The surface of DNA primase considered here combines an acidic loop with a largely helical stretch near the end of the target chain. The binder that covers it is a nanobody, whose three variable loops are called CDR1, CDR2 and CDR3.

Target sequence: MDATQFDLFVAEALTTERETDTVLGPDELYGLYTSWCLIHKAQPDAAGALFVALRERGIDPENCEMAMTGPAAADYILASAPSLI

Starting nanobody: QVQLQESGGGLVQAGGSLRLSCAASGRTNSILLTAWFRQTPGKEREFVAAIIWFVDPTLYADSVKGRLTISRGNAKNTVSLQMNVLKPDDTAVYYCAALGLGRSGHYAYWGQGTQVTVSS

The two are predicted to dock like this:
């Protein structure tokens, strides 16, 4: 089976190597996903589709134990800080 | 709860250098980004520089590029702002700020500020 958009997102934007104790809830996961889509010039699917895809891969959006990483994490963090920047 | 404390401000002649430090204490392991801002009386707070703790990009305001460098400090949970070739226009209160992500979402913390005065 071909790799899906969601397989690439998980591989490139999420990691089990935690450098912080940050917690990714559903809103943070979708925000990170939309940043990944922007970088790859891809149209994002709805949040429900993302969460189904994450659960199929063993990632619970309500209890995510992975951390964010990569260029998408940088874009997401900067987009989330308008009150600072 | 995160507390931020700036240090290293003072009076310096134009062309001189200062090194500011921002030490974070408390629940610091949730911090994603640390930034420096500055403010002169009667003006809005101005972004200076930011560092993200676990990825590579640092960011600078155009007005300070090439003269100011943000980096991780020697101590854990410390960020430094090296300020070179200072100009009178750099006179301001410099604030450290941190953006964190916890179970309740994003939050920001601010320090009390440190005065930098650049004399002609």
């Amino acid at each position: 089976m071909d790799a899906t958009q969601f397989d690439l997102f998980v591989a490139e934007a999420l990691t089990t190597e935690r450098e912080t104790d940050t917690v990714l809830g559903p809103d943070e996961l979708y925000g990170l996903y939309t940043s990944w889509c922007l970088i790859h010039k891809a149209q994002p699917d709805a949040a429900g589709a993302l969460f189904v895809a994450l659960r199929e891969r063993g990632i619970d959006p309500e209890n995510c134990e992975m951390a964010m990483t990569g260029p998408a994490a940088a874009d997401y963090i900067l987009a989330s800080a308008p009150s600072l920047i | 709860q995160v507390q931020l404390q700036e240090s290293g401000g003072g009076l310096v002649q134009a062309g001189g250098s200062l090194r500011l430090s921002c030490a974070a204490s408390g629940r610091t392991n949730s911090i994603l980004l640390t930034a420096w801002f500055r403010q002169t009386p009667g003006k809005e707070r101005e972004f200076v520089a930011a560092i993200i703790w676990f990825v590579d990009p640092t960011l600078y305001a155009d007005s300070v590029k090439g003269r100011l460098t943000i980096s991780r400090g020697n101590a854990k949970n410390t960020v430094s702002l090296q300020m070179n070739v200072l100009k009178p226009d750099d006179t301001a209160v410099y604030y450290c700020a941190a953006l964190g992500l916890g179970r309740s979402g994003h939050y920001a913390y601010w320090g009390q500020g440190t005065q930098v005065t650049v004399s002609s």

Residues are numbered sequentially along each chain, not by an antibody convention. All structures and binding outcomes are computed predictions, not measurements. At the outset, the nanobody cannot be placed reliably on the target.

## Step 1: Position 53

The first change is W53Y, and the variant is predicted to bind about as tightly as the starting design. One aromatic side chain replaces another in CDR2. Neither version has a dependable placement, so there are no contacts to compare, and Trp53 stays.

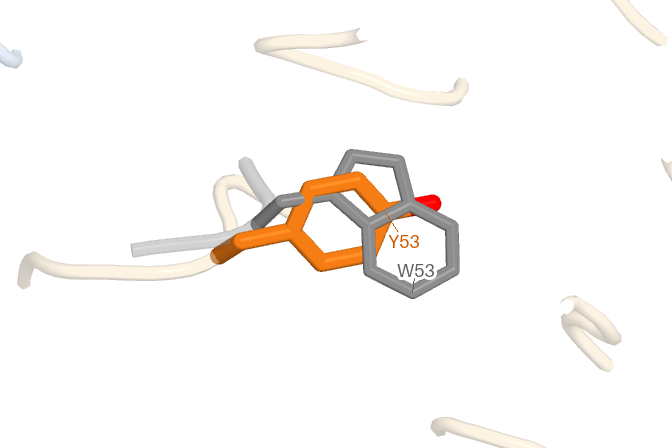
W53Y is shown with no target residue near enough to draw; in the close-ups, old side chains are gray, new ones orange and target residues blue. Only one of the repeated predictions is pictured each time, with dashes for its possible hydrogen bonds; the text goes by what most predictions agree on, which may be fewer bonds.

## Step 2: Positions 52, 54 and 102

Together, I52V, F54M and G102A leave predicted binding about the same. Contacts can now be read: in CDR2, Val52 rests against the target's Ile77 and Leu78, and Met54 against its Met68 and Ile77. Ala102 in CDR3 finds no consistent partner. These hydrophobic pairings bring no clear gain and are not kept.

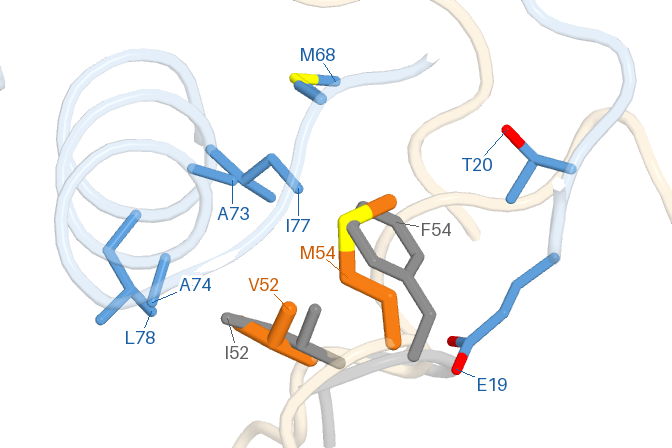
F54M and I52V are shown with target residues including Met68, Ile77 and Leu78.

## Step 3: Position 29

Compared with the best design so far, N29G gives stronger predicted binding. The nanobody now has a defined placement, with the backbone of Gly29 in CDR1 hydrogen-bonded to the target's Asp21. Lacking a side chain, glycine may let the loop bend or approach closely enough to make this bond. The change is carried forward.

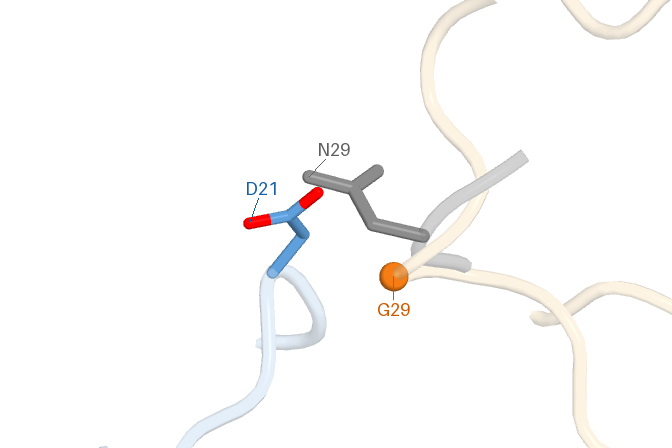
N29G is shown with the target's Asp21.

## Step 4: Positions 28, 29 and 32

With T28N, G29L and L32Y included, the binder is expected to underperform the best design so far. Previously, Thr28 grazes the target's Asp21, Gly29 bonds to it, and Leu32 lies against the target's Ile77. The variant has no reliable placement. Losing glycine is a plausible cause, though the bulkier Tyr32 could also interfere. Nothing is kept.

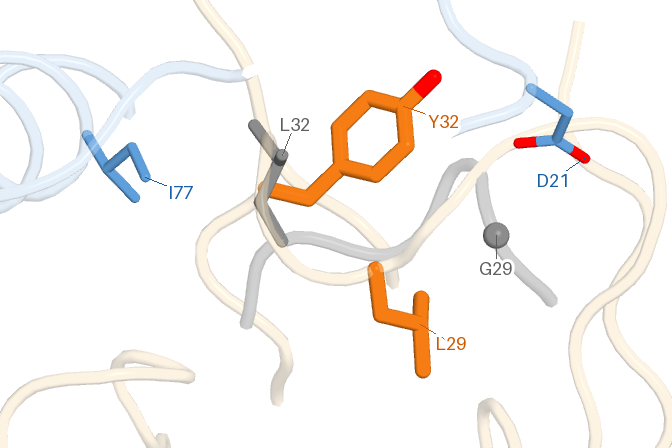
L32Y and G29L are shown with the target's Asp21 and Ile77.

## Step 5: Positions 29, 30 and 101

With G29K, S30N and L101V in place, predicted binding falls. Before the changes, Gly29 and Ser30 sit by the target's Asp21, and Leu101 in CDR3 meets its Thr22 and Glu28. Afterward, the placement is uncertain. Lysine might seem suited to an acidic loop, but its charge does not rescue this combination, which is dropped.

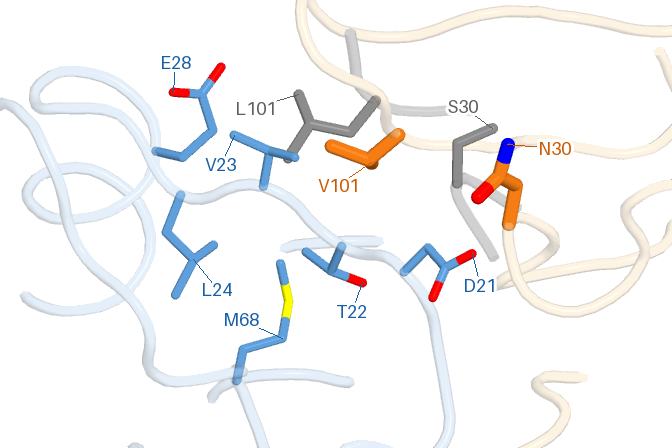
L101V and S30N are shown with target residues including Asp21, Thr22 and Glu28.

## Step 6: Positions 50 and 101

The next pair is A50V and L101Y, and the result is a looser predicted binder than the best design so far. Ala50 has no regular partner, whereas Leu101 touches the target's Thr22 and Glu28. The variant loses its defined placement. Tyrosine may fit poorly there, or valine may disturb CDR2 itself. Both are discarded.

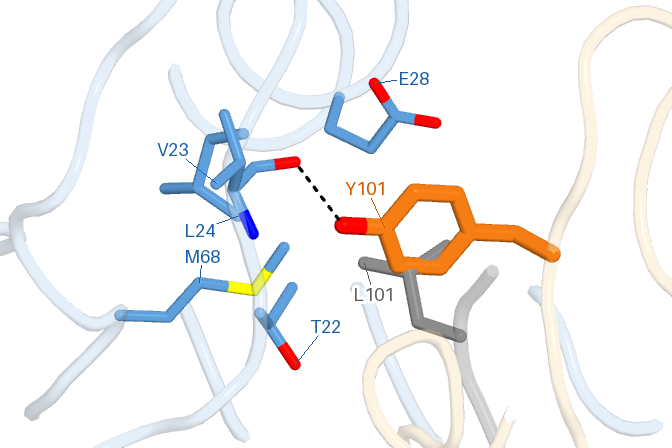
L101Y is shown with target residues including Thr22, Leu24 and Glu28.

## Step 7: Positions 98 and 99

In this binder, A98F and L99Q reduce predicted binding. In CDR3, Ala98 originally brushes the target's Leu84, and Leu99 lies against its Ala81 and Leu84. Adding a ring and a long polar side chain may crowd this nonpolar patch, but the variant cannot be placed well enough to tell. Neither change stays.

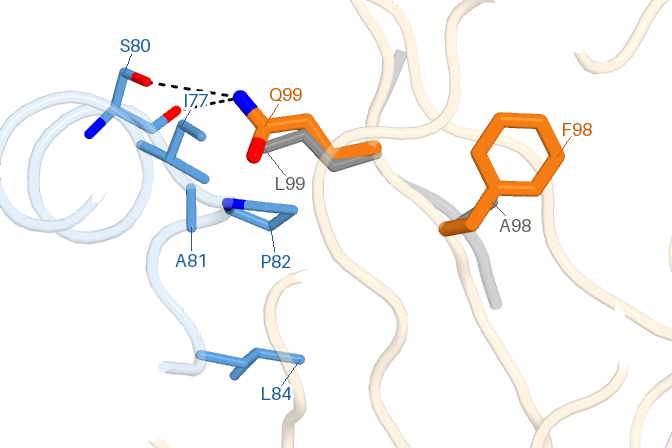
L99Q and A98F are shown with target residues including Ala81 and Leu84.

## Step 8: Positions 30 and 99

Set against the best design so far, S30P with L99V is predicted to be far weaker. Ser30's light contact with the target's Asp21 and Thr22, and Leu99's with Ala81 and Leu84, give way to an uncertain placement. Proline may restrict the backbone beside Gly29, although its effect cannot be separated from valine's. The pair is dropped.

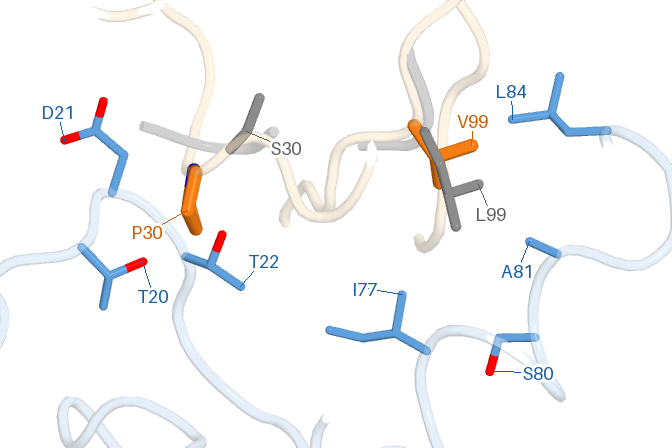
L99V and S30P, overlaid on the earlier design's placement, are shown with target residues including Asp21, Thr22, Ala81 and Leu84.

## Step 9: Positions 27, 29 and 33

Carrying R27H, G29K and L33V, the binder is expected to trail the best design so far. Beforehand, Arg27 skims the target's Asp21, Gly29 bonds to it, and Leu33 meets the target's Ile77. Once again, a variant lacking Gly29 has no dependable placement, though the other changes may contribute. None is retained.

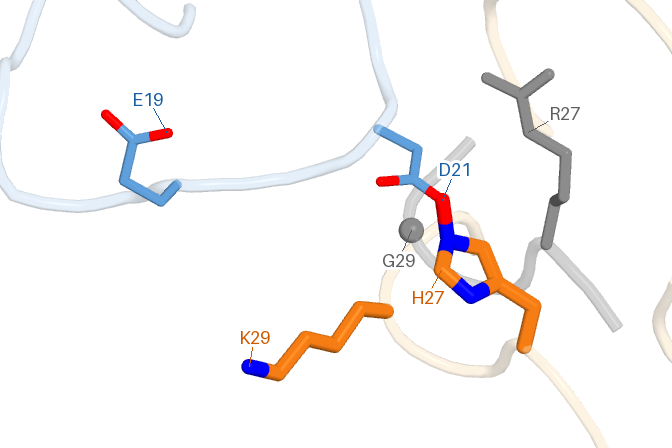
G29K and R27H are shown with the target's Glu19 and Asp21.

## Step 10: Positions 54 and 106

With F54Q and H106L in place, predicted binding stays about level. Phe54 lies against the target's Arg18, Met68 and Ile77. Gln54 keeps Arg18, meets Ala67 and hydrogen-bonds to the backbone of the target's Glu17 and Glu19. The binder's Arg72 also gains a salt bridge to Glu19.

Leu106, however, only skims the target's Tyr76 and Ser80, where His106 rests more fully. The polar gains may offset the lost packing, and the pair is not adopted.

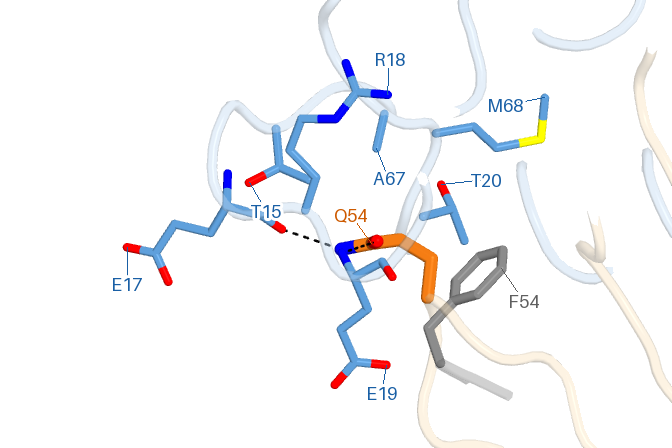
F54Q is shown with target residues including Glu17, Arg18, Glu19, Ala67 and Met68.

## Step 11: Positions 104 and 106

This step tests S104G and H106F, and yields a tighter predicted binder than the best design so far. Position 104 has no lasting target contact either way, and Phe106 meets the target's Tyr76 and Ser80 just as histidine does. The contacts alone do not explain the gain. A less polar ring may suit Tyr76, or glycine may ease the shape of CDR3. Both are carried forward.

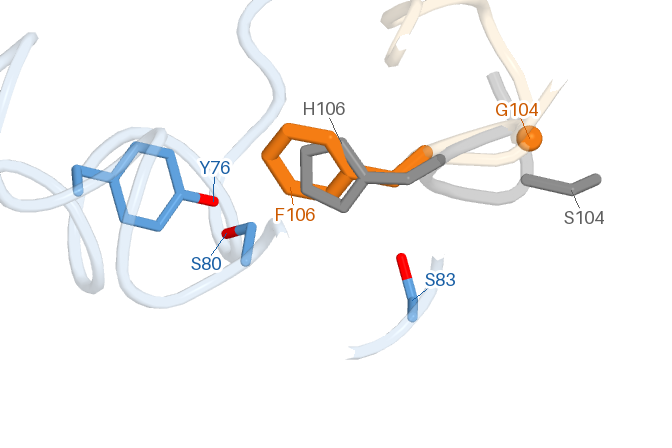
H106F and S104G are shown with the target's Tyr76, Ser80 and Ser83.

## Step 12: Positions 27, 52 and 106

Here R27K, I52V and F106H sharply reduce predicted binding. Arg27 by now hydrogen-bonds to the backbone of the target's Asp21, and lysine loses this bond. Val52 keeps the target's Ile77 and Leu78 but loses Ala74, while His106 keeps Tyr76 but loses Ser80. These losses may add up, since I52V is part of a neutral combination in step 2. All are rejected.

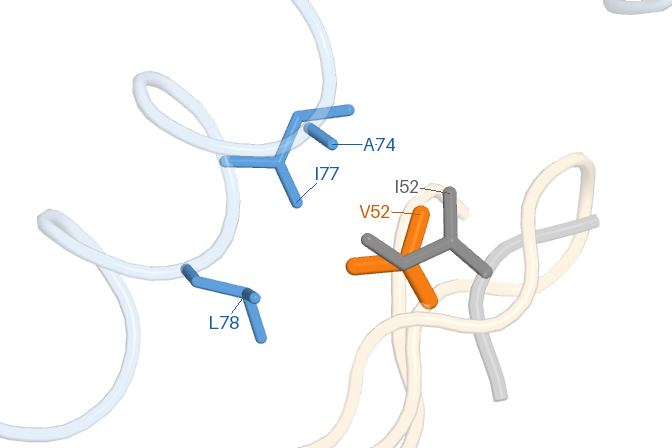
I52V is shown with the target's Ala74, Ile77 and Leu78.

## Step 13: Positions 55, 57 and 99

Relative to the best design so far, V55I, P57F and L99T give stronger predicted binding. Pro57 only grazes the target's Ala74, whereas Phe57 covers Ala74 and Leu78, plausibly burying more hydrophobic surface. Ile55 retains Ala74 and trades the target's Gly70 for Thr69. Thr99 retains Leu84 and trades Ser80 for Ala81. All three are kept, with no way to divide the credit.

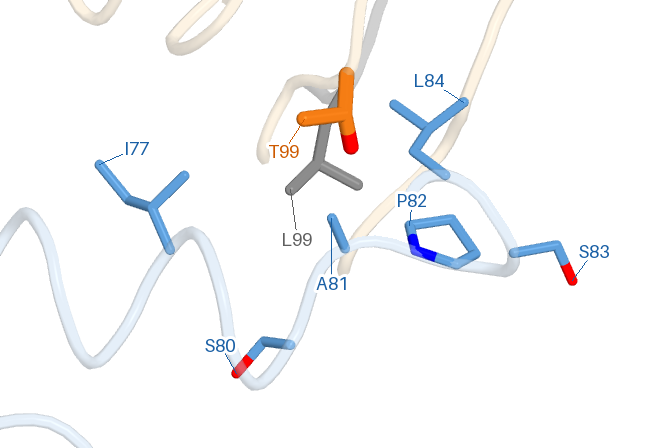
L99T is shown with target residues including Ser80, Ala81, Ser83 and Leu84.

## Step 14: Positions 32, 101 and 106

Given L32N, L101Y and F106Y, the binder is expected to fall far behind the best design so far. Asn32 keeps the target's Ile77 but loses Thr20 and Met68. Tyr101 leaves Thr22 and Glu28 for Leu24, Met68 and Ile77, and Tyr106 leaves Tyr76 while gaining Ala81.

The binder's Gly29 also loses its backbone bond to Asp21, and its Phe54 slips off Glu19 and Thr20. This suggests a loosened hold on the acidic loop. The changes are discarded.

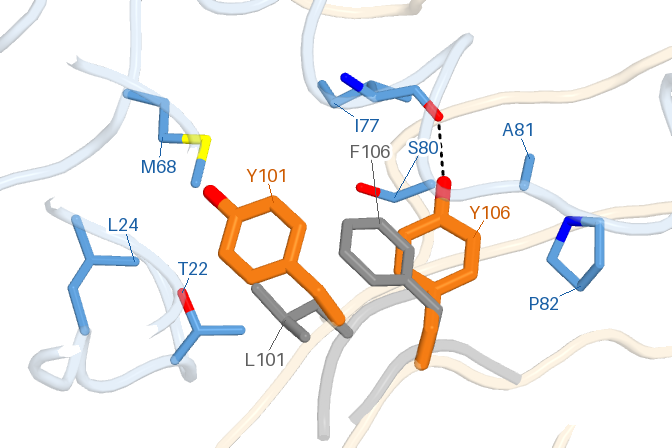
L101Y and F106Y are shown with target residues including Leu24, Met68, Ile77, Ser80 and Ala81.

## Step 15: Positions 29, 55 and 99

With G29R, I55N and T99Y in place, predicted binding falls steeply. The replaced residues all touch the target: Gly29 at Asp21, Ile55 at Thr69 and Ala74, and Thr99 at Ala81 and Leu84. The variant has no trustworthy placement. Added bulk at 29 or 99, or polarity at 55, could be responsible, and none is kept.

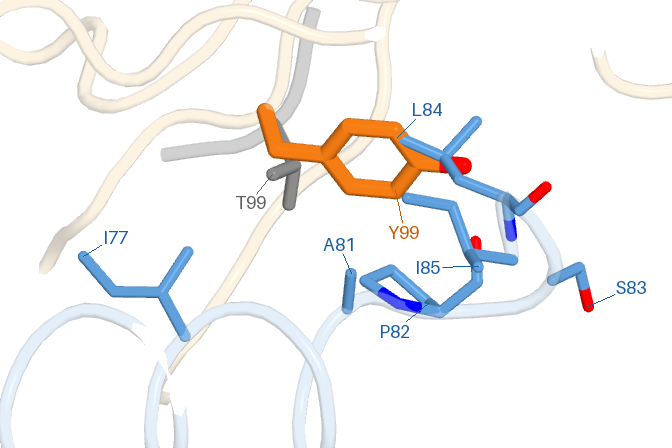
T99Y, overlaid on the earlier design's placement, is shown with target residues including Ala81, Ser83 and Leu84.

## Step 16: Positions 33 and 100

The changes now are L33M and G100S, and the variant is predicted to bind more tightly than the best design so far. Leu33 meets only the target's Ile77, whereas the longer, flexible Met33 also reaches Leu78 and Leu84. The framework residue Phe37 gains contact with the target's Ser83, while Leu32 loses Thr20. Position 100 has no regular partner either way, so methionine is the likelier contributor, though it is not tested alone. Both are carried forward.

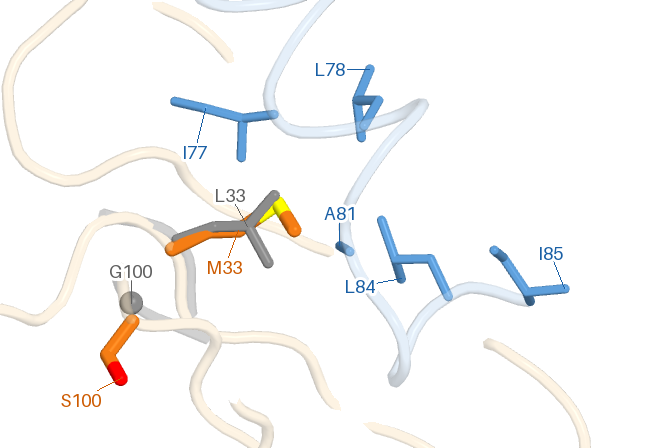
L33M and G100S are shown with target residues including Ile77, Leu78 and Leu84.

## Step 17: Positions 30 and 107

In this variant, S30L and Y107E greatly reduce predicted binding. Ser30 only brushes the target's Thr22, and Tyr107 its Pro82, yet replacing them leaves no reliable placement. Such light contacts do not explain the loss, which may instead reflect altered loop shapes. Neither change is kept.

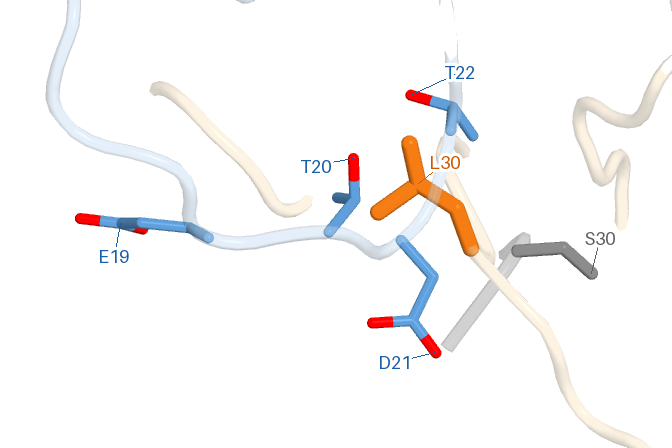
S30L, overlaid on the earlier design's placement, is shown with the target's Glu19, Thr20, Asp21 and Thr22.

## What the target favors

The best design overall comes from step 16 and carries N29G, L33M, V55I, P57F, L99T, G100S, S104G and H106F. Its interface is modelled with confidence, and it is predicted to bind far better than the start.

Final nanobody: QVQLQESGGGLVQAGGSLRLSCAASGRTGSILMTAWFRQTPGKEREFVAAIIWFIDFTLYADSVKGRLTISRGNAKNTVSLQMNVLKPDDTAVYYCAATSLGRGGFYAYWGQGTQVTVSS

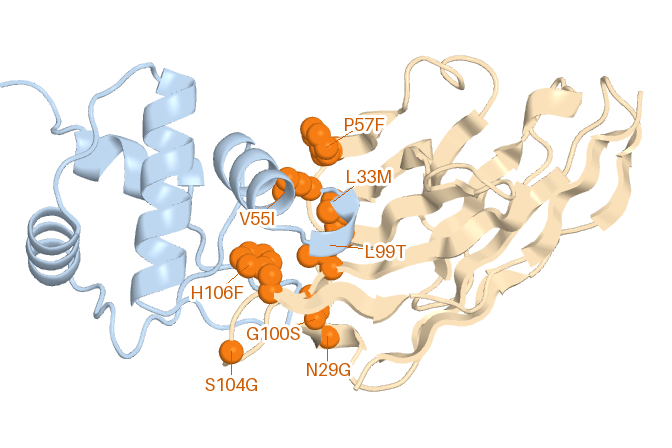
The whole final complex is shown with the target pale blue, the binder pale orange and the side chains that differ from the start as orange spheres.

At the acidic loop, the predictions favor glycine at binder position 29, bonded backbone to backbone with the target's Asp21. This is the only gain traced to a single change. Nearby, the binder's Leu32 and Phe54 bridge the loop to the target's Met68 and Ile77, and its Leu101 meets Thr22 and Glu28.

On the helical stretch, they favor hydrophobic side chains: the binder's Met33, Ile52, Ile55, Phe57 and Leu59 together cover the target's Ala74, Ile77 and Leu78, and its Phe106 lies against Tyr76 and Ser80. The small, polar Thr99 touches the target's Ala81 and hydrogen-bonds to Ser83, while the framework's Phe37, Phe47 and Trp110 cover Ser83 and Leu84 between them.

The predictions argue against replacing the binder's Gly29, Ser30, Leu32 or Leu101, and against large side chains at position 99, although these warnings rest mostly on combined changes. They favor a nanobody that holds the acidic loop by its backbone and covers the helical stretch with closely fitting nonpolar side chains.